# Nanobody substitutions at the helix and strand surface of PqqD

The binder covers a surface of *Streptomyces* coenzyme PQQ synthesis protein D (PqqD) where helices lie beside an exposed β-strand, and where hydrophobic side chains mix with acidic and basic ones. All structures here, and all verdicts on binding, come from computation rather than measurement.

Target sequence: MAFRLHRHVTAVTTDTGMVILDERTGGYFELNGTGSATLTALLNGASQEEAVHRLTAGTDATPAQAAADVNAFLADLARRGLGSLA

Starting nanobody (VHH): QVQLVESGGGLVQAEGSLRLSCLVSGDVSSLDGIGWYRQAPGKQREFVARIAVLDLISYADSVRGRFTISKDNSKKTLYLQMGSLQPEDTAVYYCRLESGRDYWGQGTQVTVSS

Co-folded model of the target and the binder:
């Protein structure tokens, strides 16, 4: 299962991270640091397990907390209409 | 039980700045999903800014570029730095935490005079 942004949603890399724009609604979102790296990896085909490992290595989070964070992050993006698991 | 207490509101002149704080107390595991809403007299409460998990930050169009949301997990405190304030920003500002259920603070009044 892979995560994908919806067709009206654009992610743009910036010097400090990433901006997500929902062209249908005008919604504007900012990510930097680990959030930007996490989403970039997932959009490039990384598994959720790979994203969890990267998050655990880059922060003080336990593997269990990192897994919960990745799941909640993807759920939040889906709830906002920005993307979905394919 | 979880409580949210806003502070930092007040009277400020247009183009001025103000910083709001929201202290979260009680048994919470994280501040993910915490944000600010506001309600002007006679209007519906509206979204202002939110920090989600992995620091996904969103702003309402009307405040983008002028307001900055941040948090300090060690102090269990959410902040809203408001700059370039205008009379239209006059409202009661509420802190909200989405943690299994919705938690709301009592609100803090911000009044911007022209």

Numbering is sequential along each chain and follows no antibody scheme. The nanobody initially meets the target mainly through its CDR2 loop. Each design is made from, and compared with, the best design so far, called the baseline.

## CDR2 along the target's strand and helices

Val53→Asp/Leu56→Glu ranks far lower than the starting design. In the baseline, binder Val53 rests on target Asp69, Ala72 and Phe73, and binder Leu56 on target Phe29 and Leu31. The variant cannot be placed reliably. Carboxylates probably suit these largely nonpolar sites poorly, although the two effects cannot be separated.

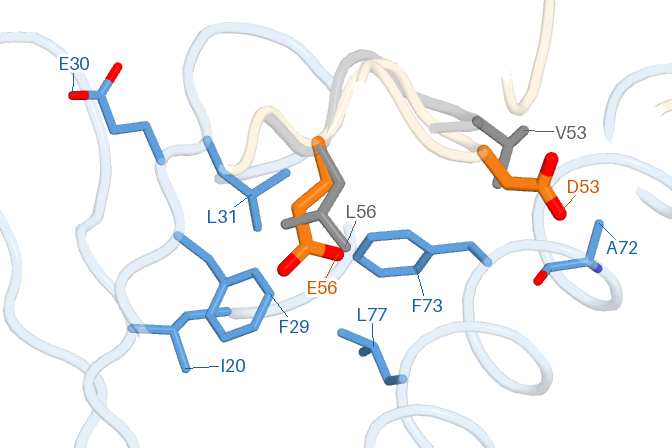
Val53→Asp/Leu56→Glu laid onto the baseline pose near target Phe29, Leu31, Ala72 and Phe73, with old side chains gray, new ones orange and target residues blue. Only one of the repeated predictions is pictured each time, with dashes for its possible hydrogen bonds; some don't hold up in repeat predictions, and the text doesn't count them.

Ile57→Pro sharply decreases predicted affinity. The backbone of binder Ile57 hydrogen-bonds to that of target Glu30, whereas the proline design has no dependable binding mode. Proline lacks an amide hydrogen and restricts the backbone, so it likely disrupts this strand pairing.

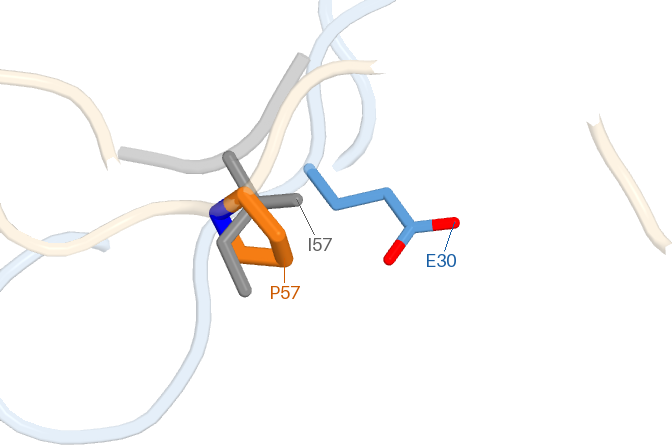
Ile57→Pro laid onto the baseline pose beside target Glu30.

For Ile57→Lys/Tyr59→Trp, the predicted effect is positive, and this design becomes the baseline. Binder Lys57 keeps the backbone bond to target Glu30, while Trp59 packs against target Tyr28 and Glu30, which the tyrosine only grazed. The broader ring may help, as may a positive charge near the glutamate, but neither substitution is tested alone.

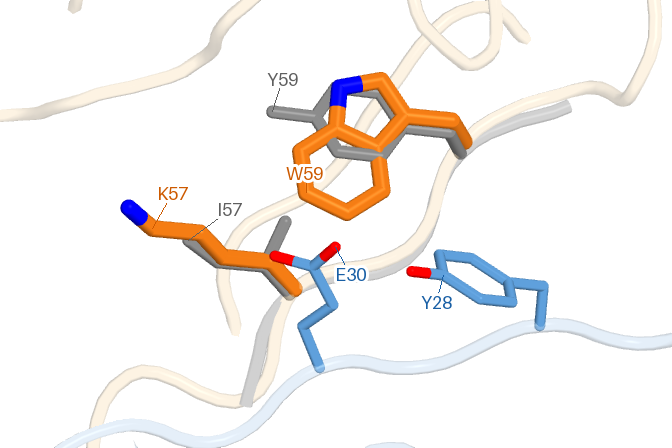
Ile57→Lys/Tyr59→Trp with target Tyr28 and Glu30.

Leu54→Pro/Leu56→Phe ranks far lower. Binder Leu54 normally sits against target Gly35, Thr38, Leu55 and Phe73, and binder Leu56 against the strand, but no credible complex emerges for the pair. Proline may distort the loop, phenylalanine may crowd its site, or both.

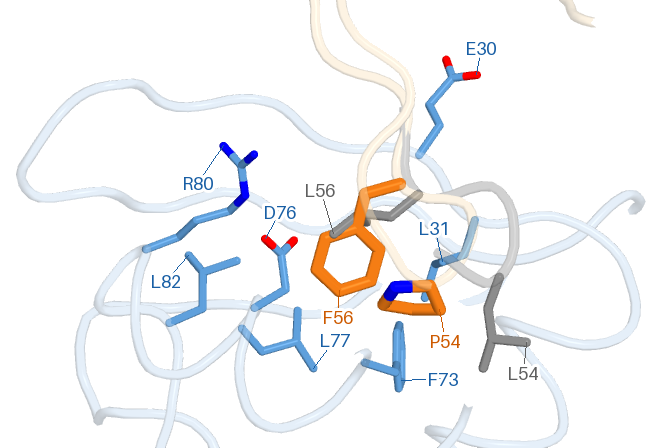
Leu54→Pro/Leu56→Phe laid onto the baseline pose near target Leu31, Phe73, Asp76 and Leu77.

## The CDR2 tip and the helical face

Val53→Leu has a strongly negative predicted effect. The leucine retains contact with target Ala72 and Phe73 but loses target Asp69. Binder Asp32 also ceases to lie near that aspartate, which should relieve repulsion, so the contacts do not readily explain a loss this large.

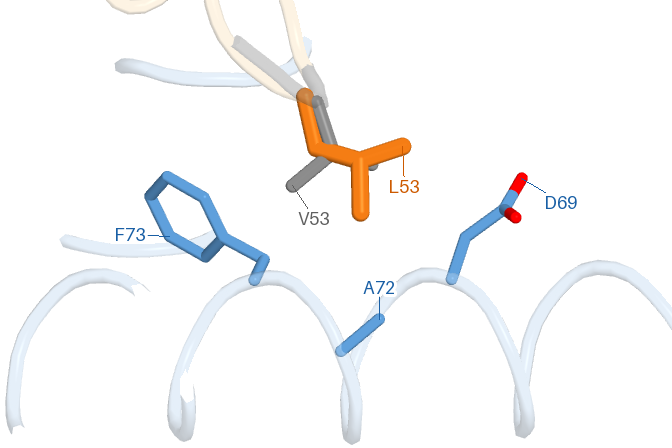
Val53→Leu with target Asp69, Ala72 and Phe73.

With Ala52→Gln, predicted affinity decreases. The glutamine lies against target Asp76, which alanine scarcely reaches, but the salt bridge from binder Arg50 to Asp76 disappears. The longer side chain appears to gain packing at the expense of a more useful charge pair.

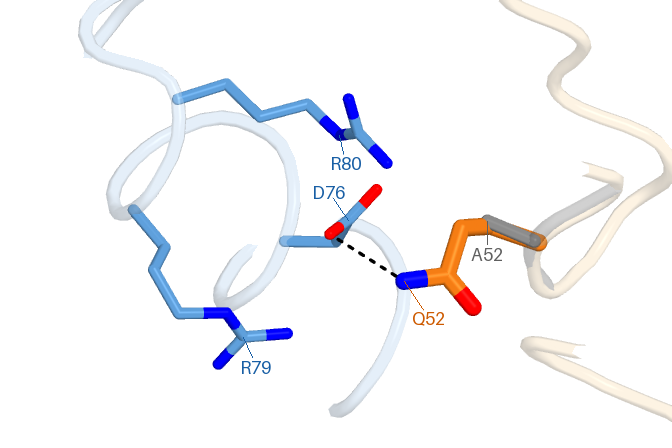
Ala52→Gln with target Asp76, Arg79 and Arg80.

Ala52→Val/Leu56→Tyr ranks far lower than the baseline. Both substitutions add bulk, one near target Asp76 and the other at target Phe29 and Leu31. Crowding is plausible, but the variant's placement is too uncertain to show it or to implicate either residue.

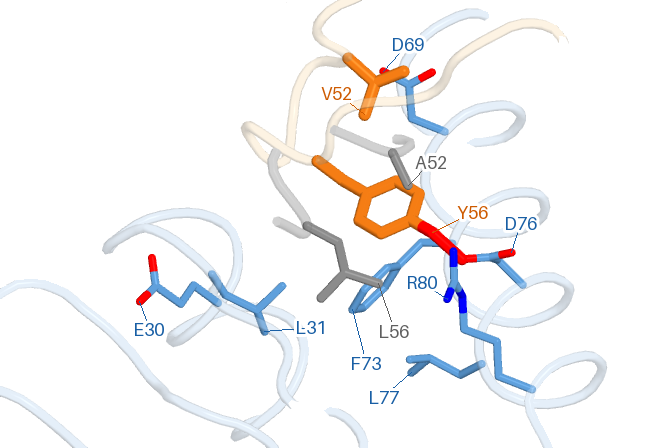
Ala52→Val/Leu56→Tyr with target Leu31, Phe73, Asp76 and Leu77.

Leu54→Trp greatly increases predicted affinity and is carried forward. The tryptophan keeps leucine's contacts with target Gly35, Thr38, Leu55 and Phe73 and extends to target Thr34, Asp69 and Val70. Its backbone also gains hydrogen bonding to target Asn32, including a main-chain pairing. Elsewhere, binder Arg50 gains packing against target Arg80, and binder Val53 loses target Ala72. The large indole seems to fill the space between the helices more completely while seating the loop against Asn32.

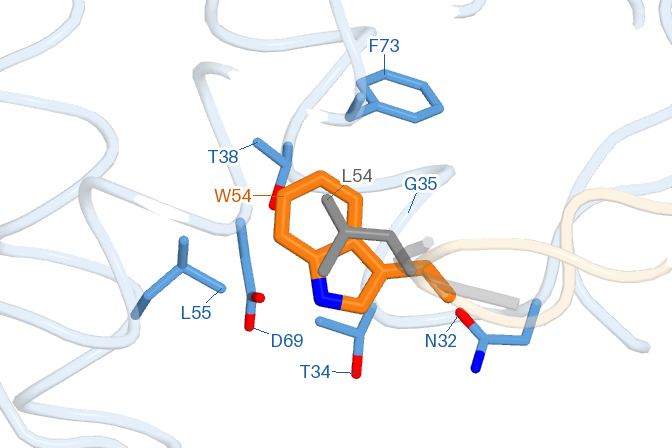
Leu54→Trp with target Asn32, Thr34, Gly35, Thr38, Leu55, Asp69 and Phe73.

Val53→Leu, now made alongside Trp54, ranks higher and joins the baseline. Leucine contacts target Asp69 just as valine does, and binder Leu56 additionally reaches target Leu77. The same substitution was strongly unfavorable beside Leu54, so its effect depends on its neighbor. Tryptophan may shift the loop enough to accommodate the longer side chain.

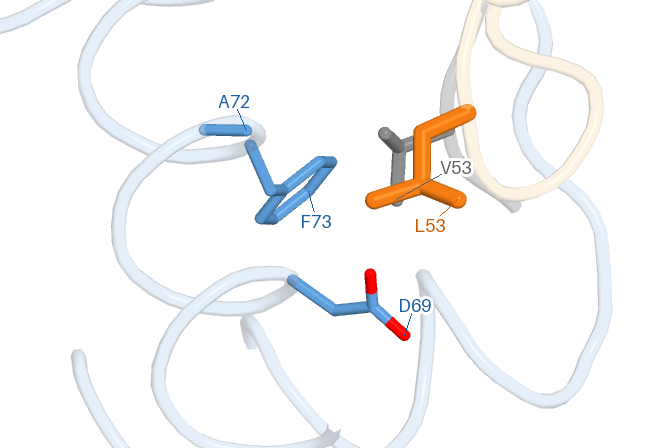
Val53→Leu with target Asp69, Ala72 and Phe73 nearby.

The predicted effect of Leu53→Pro is strongly negative. Binder Leu53 leans on target Asp69, while the proline design has no well-defined position on the target. Constraining the backbone directly before binder Trp54 may prevent the loop from adopting its bound shape.

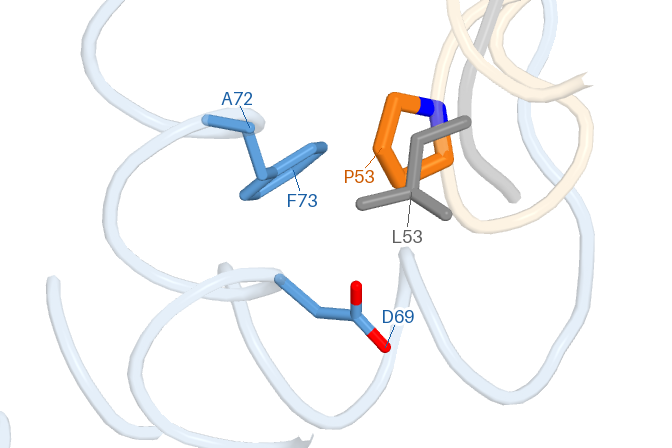
Leu53→Pro with target Asp69, Ala72 and Phe73.

## Central CDR2 and the strand edge

Leu56→Tyr on its own ranks far lower. Tyrosine preserves the contacts with target Phe29, Leu31 and Leu77, and adds packing and a hydrogen bond with target Asp76. These contacts do not account for the decline. One possibility is that a large ring with a polar tip fits this hydrophobic site less well than leucine.

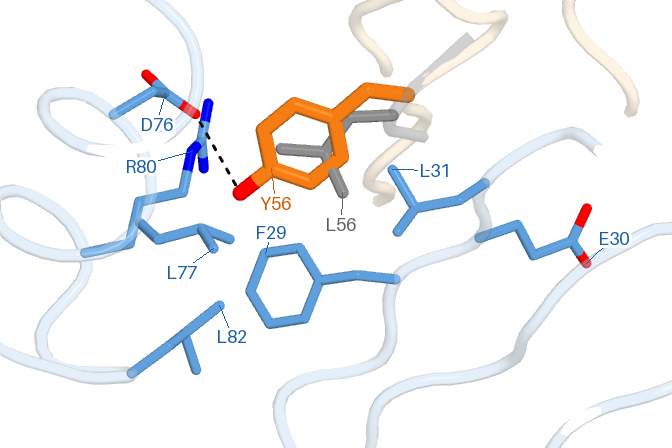
Leu56→Tyr with target Phe29, Leu31, Asp76 and Leu77.

Lys57→Glu decreases predicted affinity. The backbone hydrogen bond to target Glu30 survives, but the new side chain places a negative charge close to that same glutamate. Repulsion is the likely cost, a milder one than that of proline at this position in the starting design.

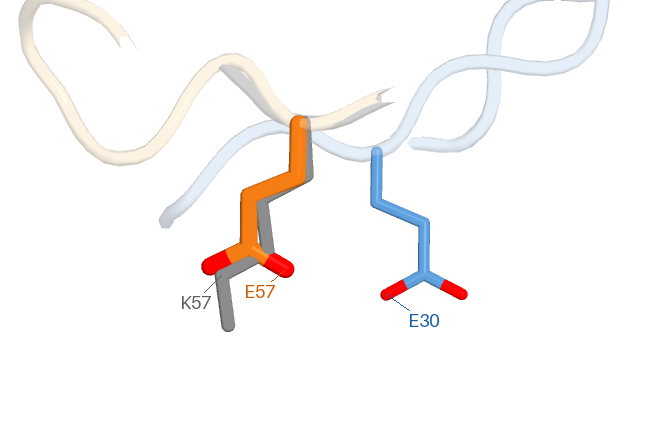
Lys57→Glu beside target Glu30.

For Asp55→Lys, predicted affinity decreases steeply. Binder Asp55 lies against target Asn32, and the lysine design yields no trustworthy arrangement. The short acidic side chain may support the turn beside binder Trp54, but length and charge change together here.

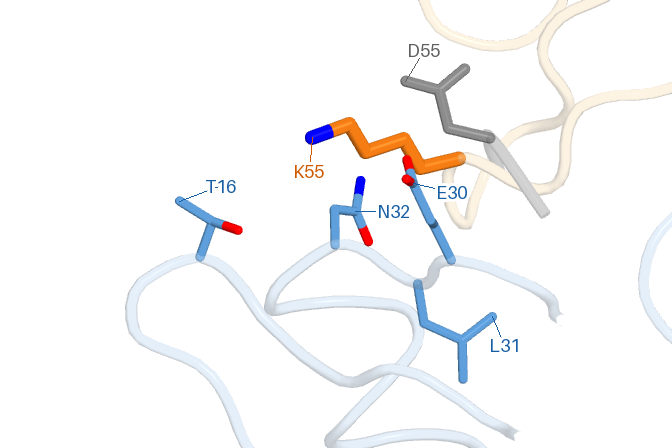
Binder Asp55→Lys with target Thr16, Glu30, Leu31 and Asn32.

Leu56→Ile has a large negative predicted effect. Isoleucine keeps target Leu31 but exchanges Phe29 and Leu77 for Phe73. Binder Trp54 loses its main-chain pairing with target Asn32, and binder Asp55 loses its packing there. Farther along, binder Trp59 gains a backbone bond to target Tyr28, and binder Asp61 meets target Gly26. Moving the side-chain branch closer to the backbone apparently shifts the whole segment, and the new contacts do not compensate.

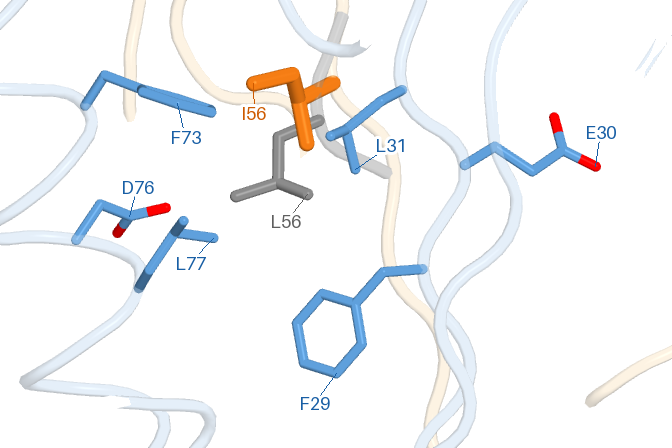
Leu56→Ile with target Phe29, Leu31, Phe73 and Leu77.

## Charged positions around the hydrophobic center

Glu98→Leu, in CDR3, ranks far lower. Binder Glu98 lies near target Asp76, so removing its charge might be expected to help, yet the variant cannot be positioned with confidence. That contact leaves the result unexplained; the glutamate may help balance nearby basic residues.

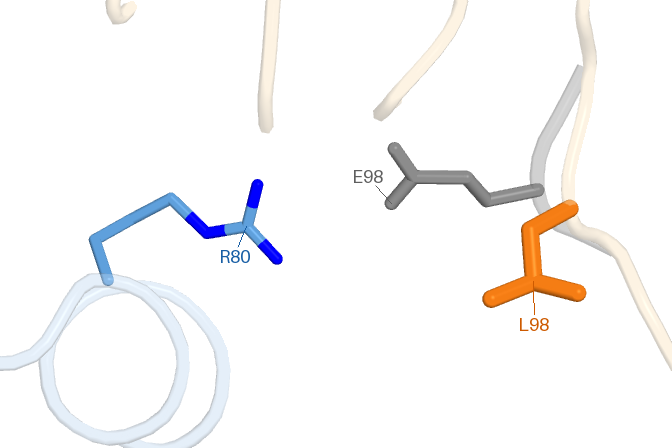
Glu98→Leu laid onto the baseline pose near target Arg80.

With Asp55→Leu, the predicted effect is strongly negative. The baseline contact with target Asn32 gives way to an uncertain binding mode. Since both basic and hydrophobic replacements fare poorly, aspartate's small size, charge or suitability for turns probably matters here.

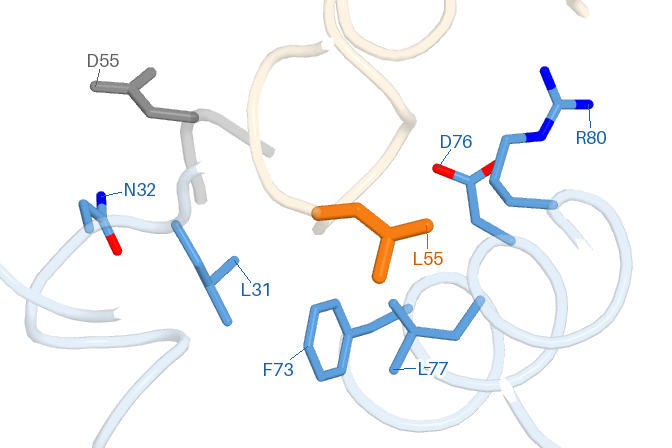
Binder Asp55→Leu laid onto the baseline pose, with target Leu31, Asn32, Phe73 and Asp76.

Arg50→Lys ranks lower. Binder Arg50 forms a salt bridge with target Asp76 despite lying near target Arg79 and Arg80; lysine loses the bridge and remains close to Arg80. Binder Leu56 trades target Phe29 and Leu77 for Arg80, to which binder Ser58 now hydrogen-bonds. Positive charge alone seems insufficient, and arginine's reach and broad guanidinium group may be what maintains the pairing.

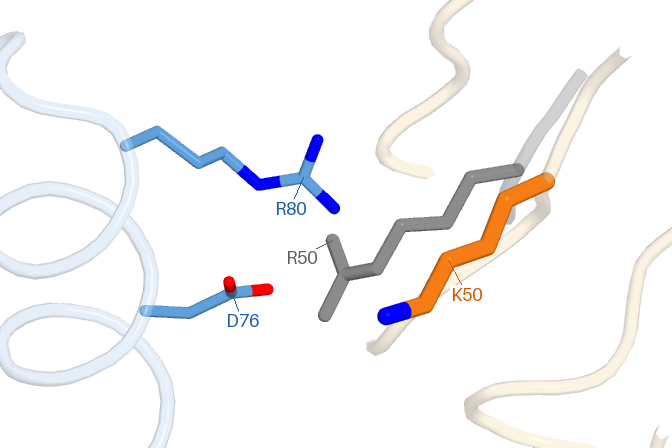
Arg50→Lys with target Asp76 and Arg80.

## The interface as a whole

The best design carries Val53→Leu/Leu54→Trp/Ile57→Lys/Tyr59→Trp. It ranks far higher than the starting nanobody, and its interface is predicted with confidence.

Final sequence: QVQLVESGGGLVQAEGSLRLSCLVSGDVSSLDGIGWYRQAPGKQREFVARIALWDLKSWADSVRGRFTISKDNSKKTLYLQMGSLQPEDTAVYYCRLESGRDYWGQGTQVTVSS

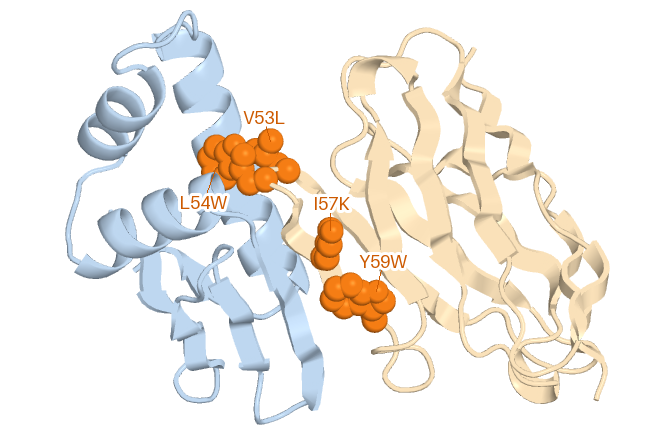
The final complex, with the target pale blue, the binder pale orange and side chains that differ from the start shown as orange spheres.

The predictions favor a binder whose CDR2 engages both the helices and the strand of PqqD. Tryptophan at binder position 54 supplies broad helical packing and backbone bonding to target Asn32, and leucine at 53 is favored only with that tryptophan present. Position 56 prefers leucine against target Phe29, Leu31 and Leu77. Along the strand, position 57 needs a backbone able to pair with target Glu30, and lysine there is favored in combination with tryptophan at 59. Around this center, the predictions favor retaining binder Arg50 for its salt bridge to target Asp76, along with the binder's small Ala52 and acidic Asp55 and Glu98.

They disfavor proline at binder positions 53 and 57, glutamate at 57, glutamine at 52, and tyrosine or isoleucine at 56. Acidic residues at 53 and 56, proline at 54, valine at 52 and phenylalanine at 56 are also suspect, although each appears only in a paired substitution. Neither chemical similarity nor an added contact ensures higher predicted affinity on this surface.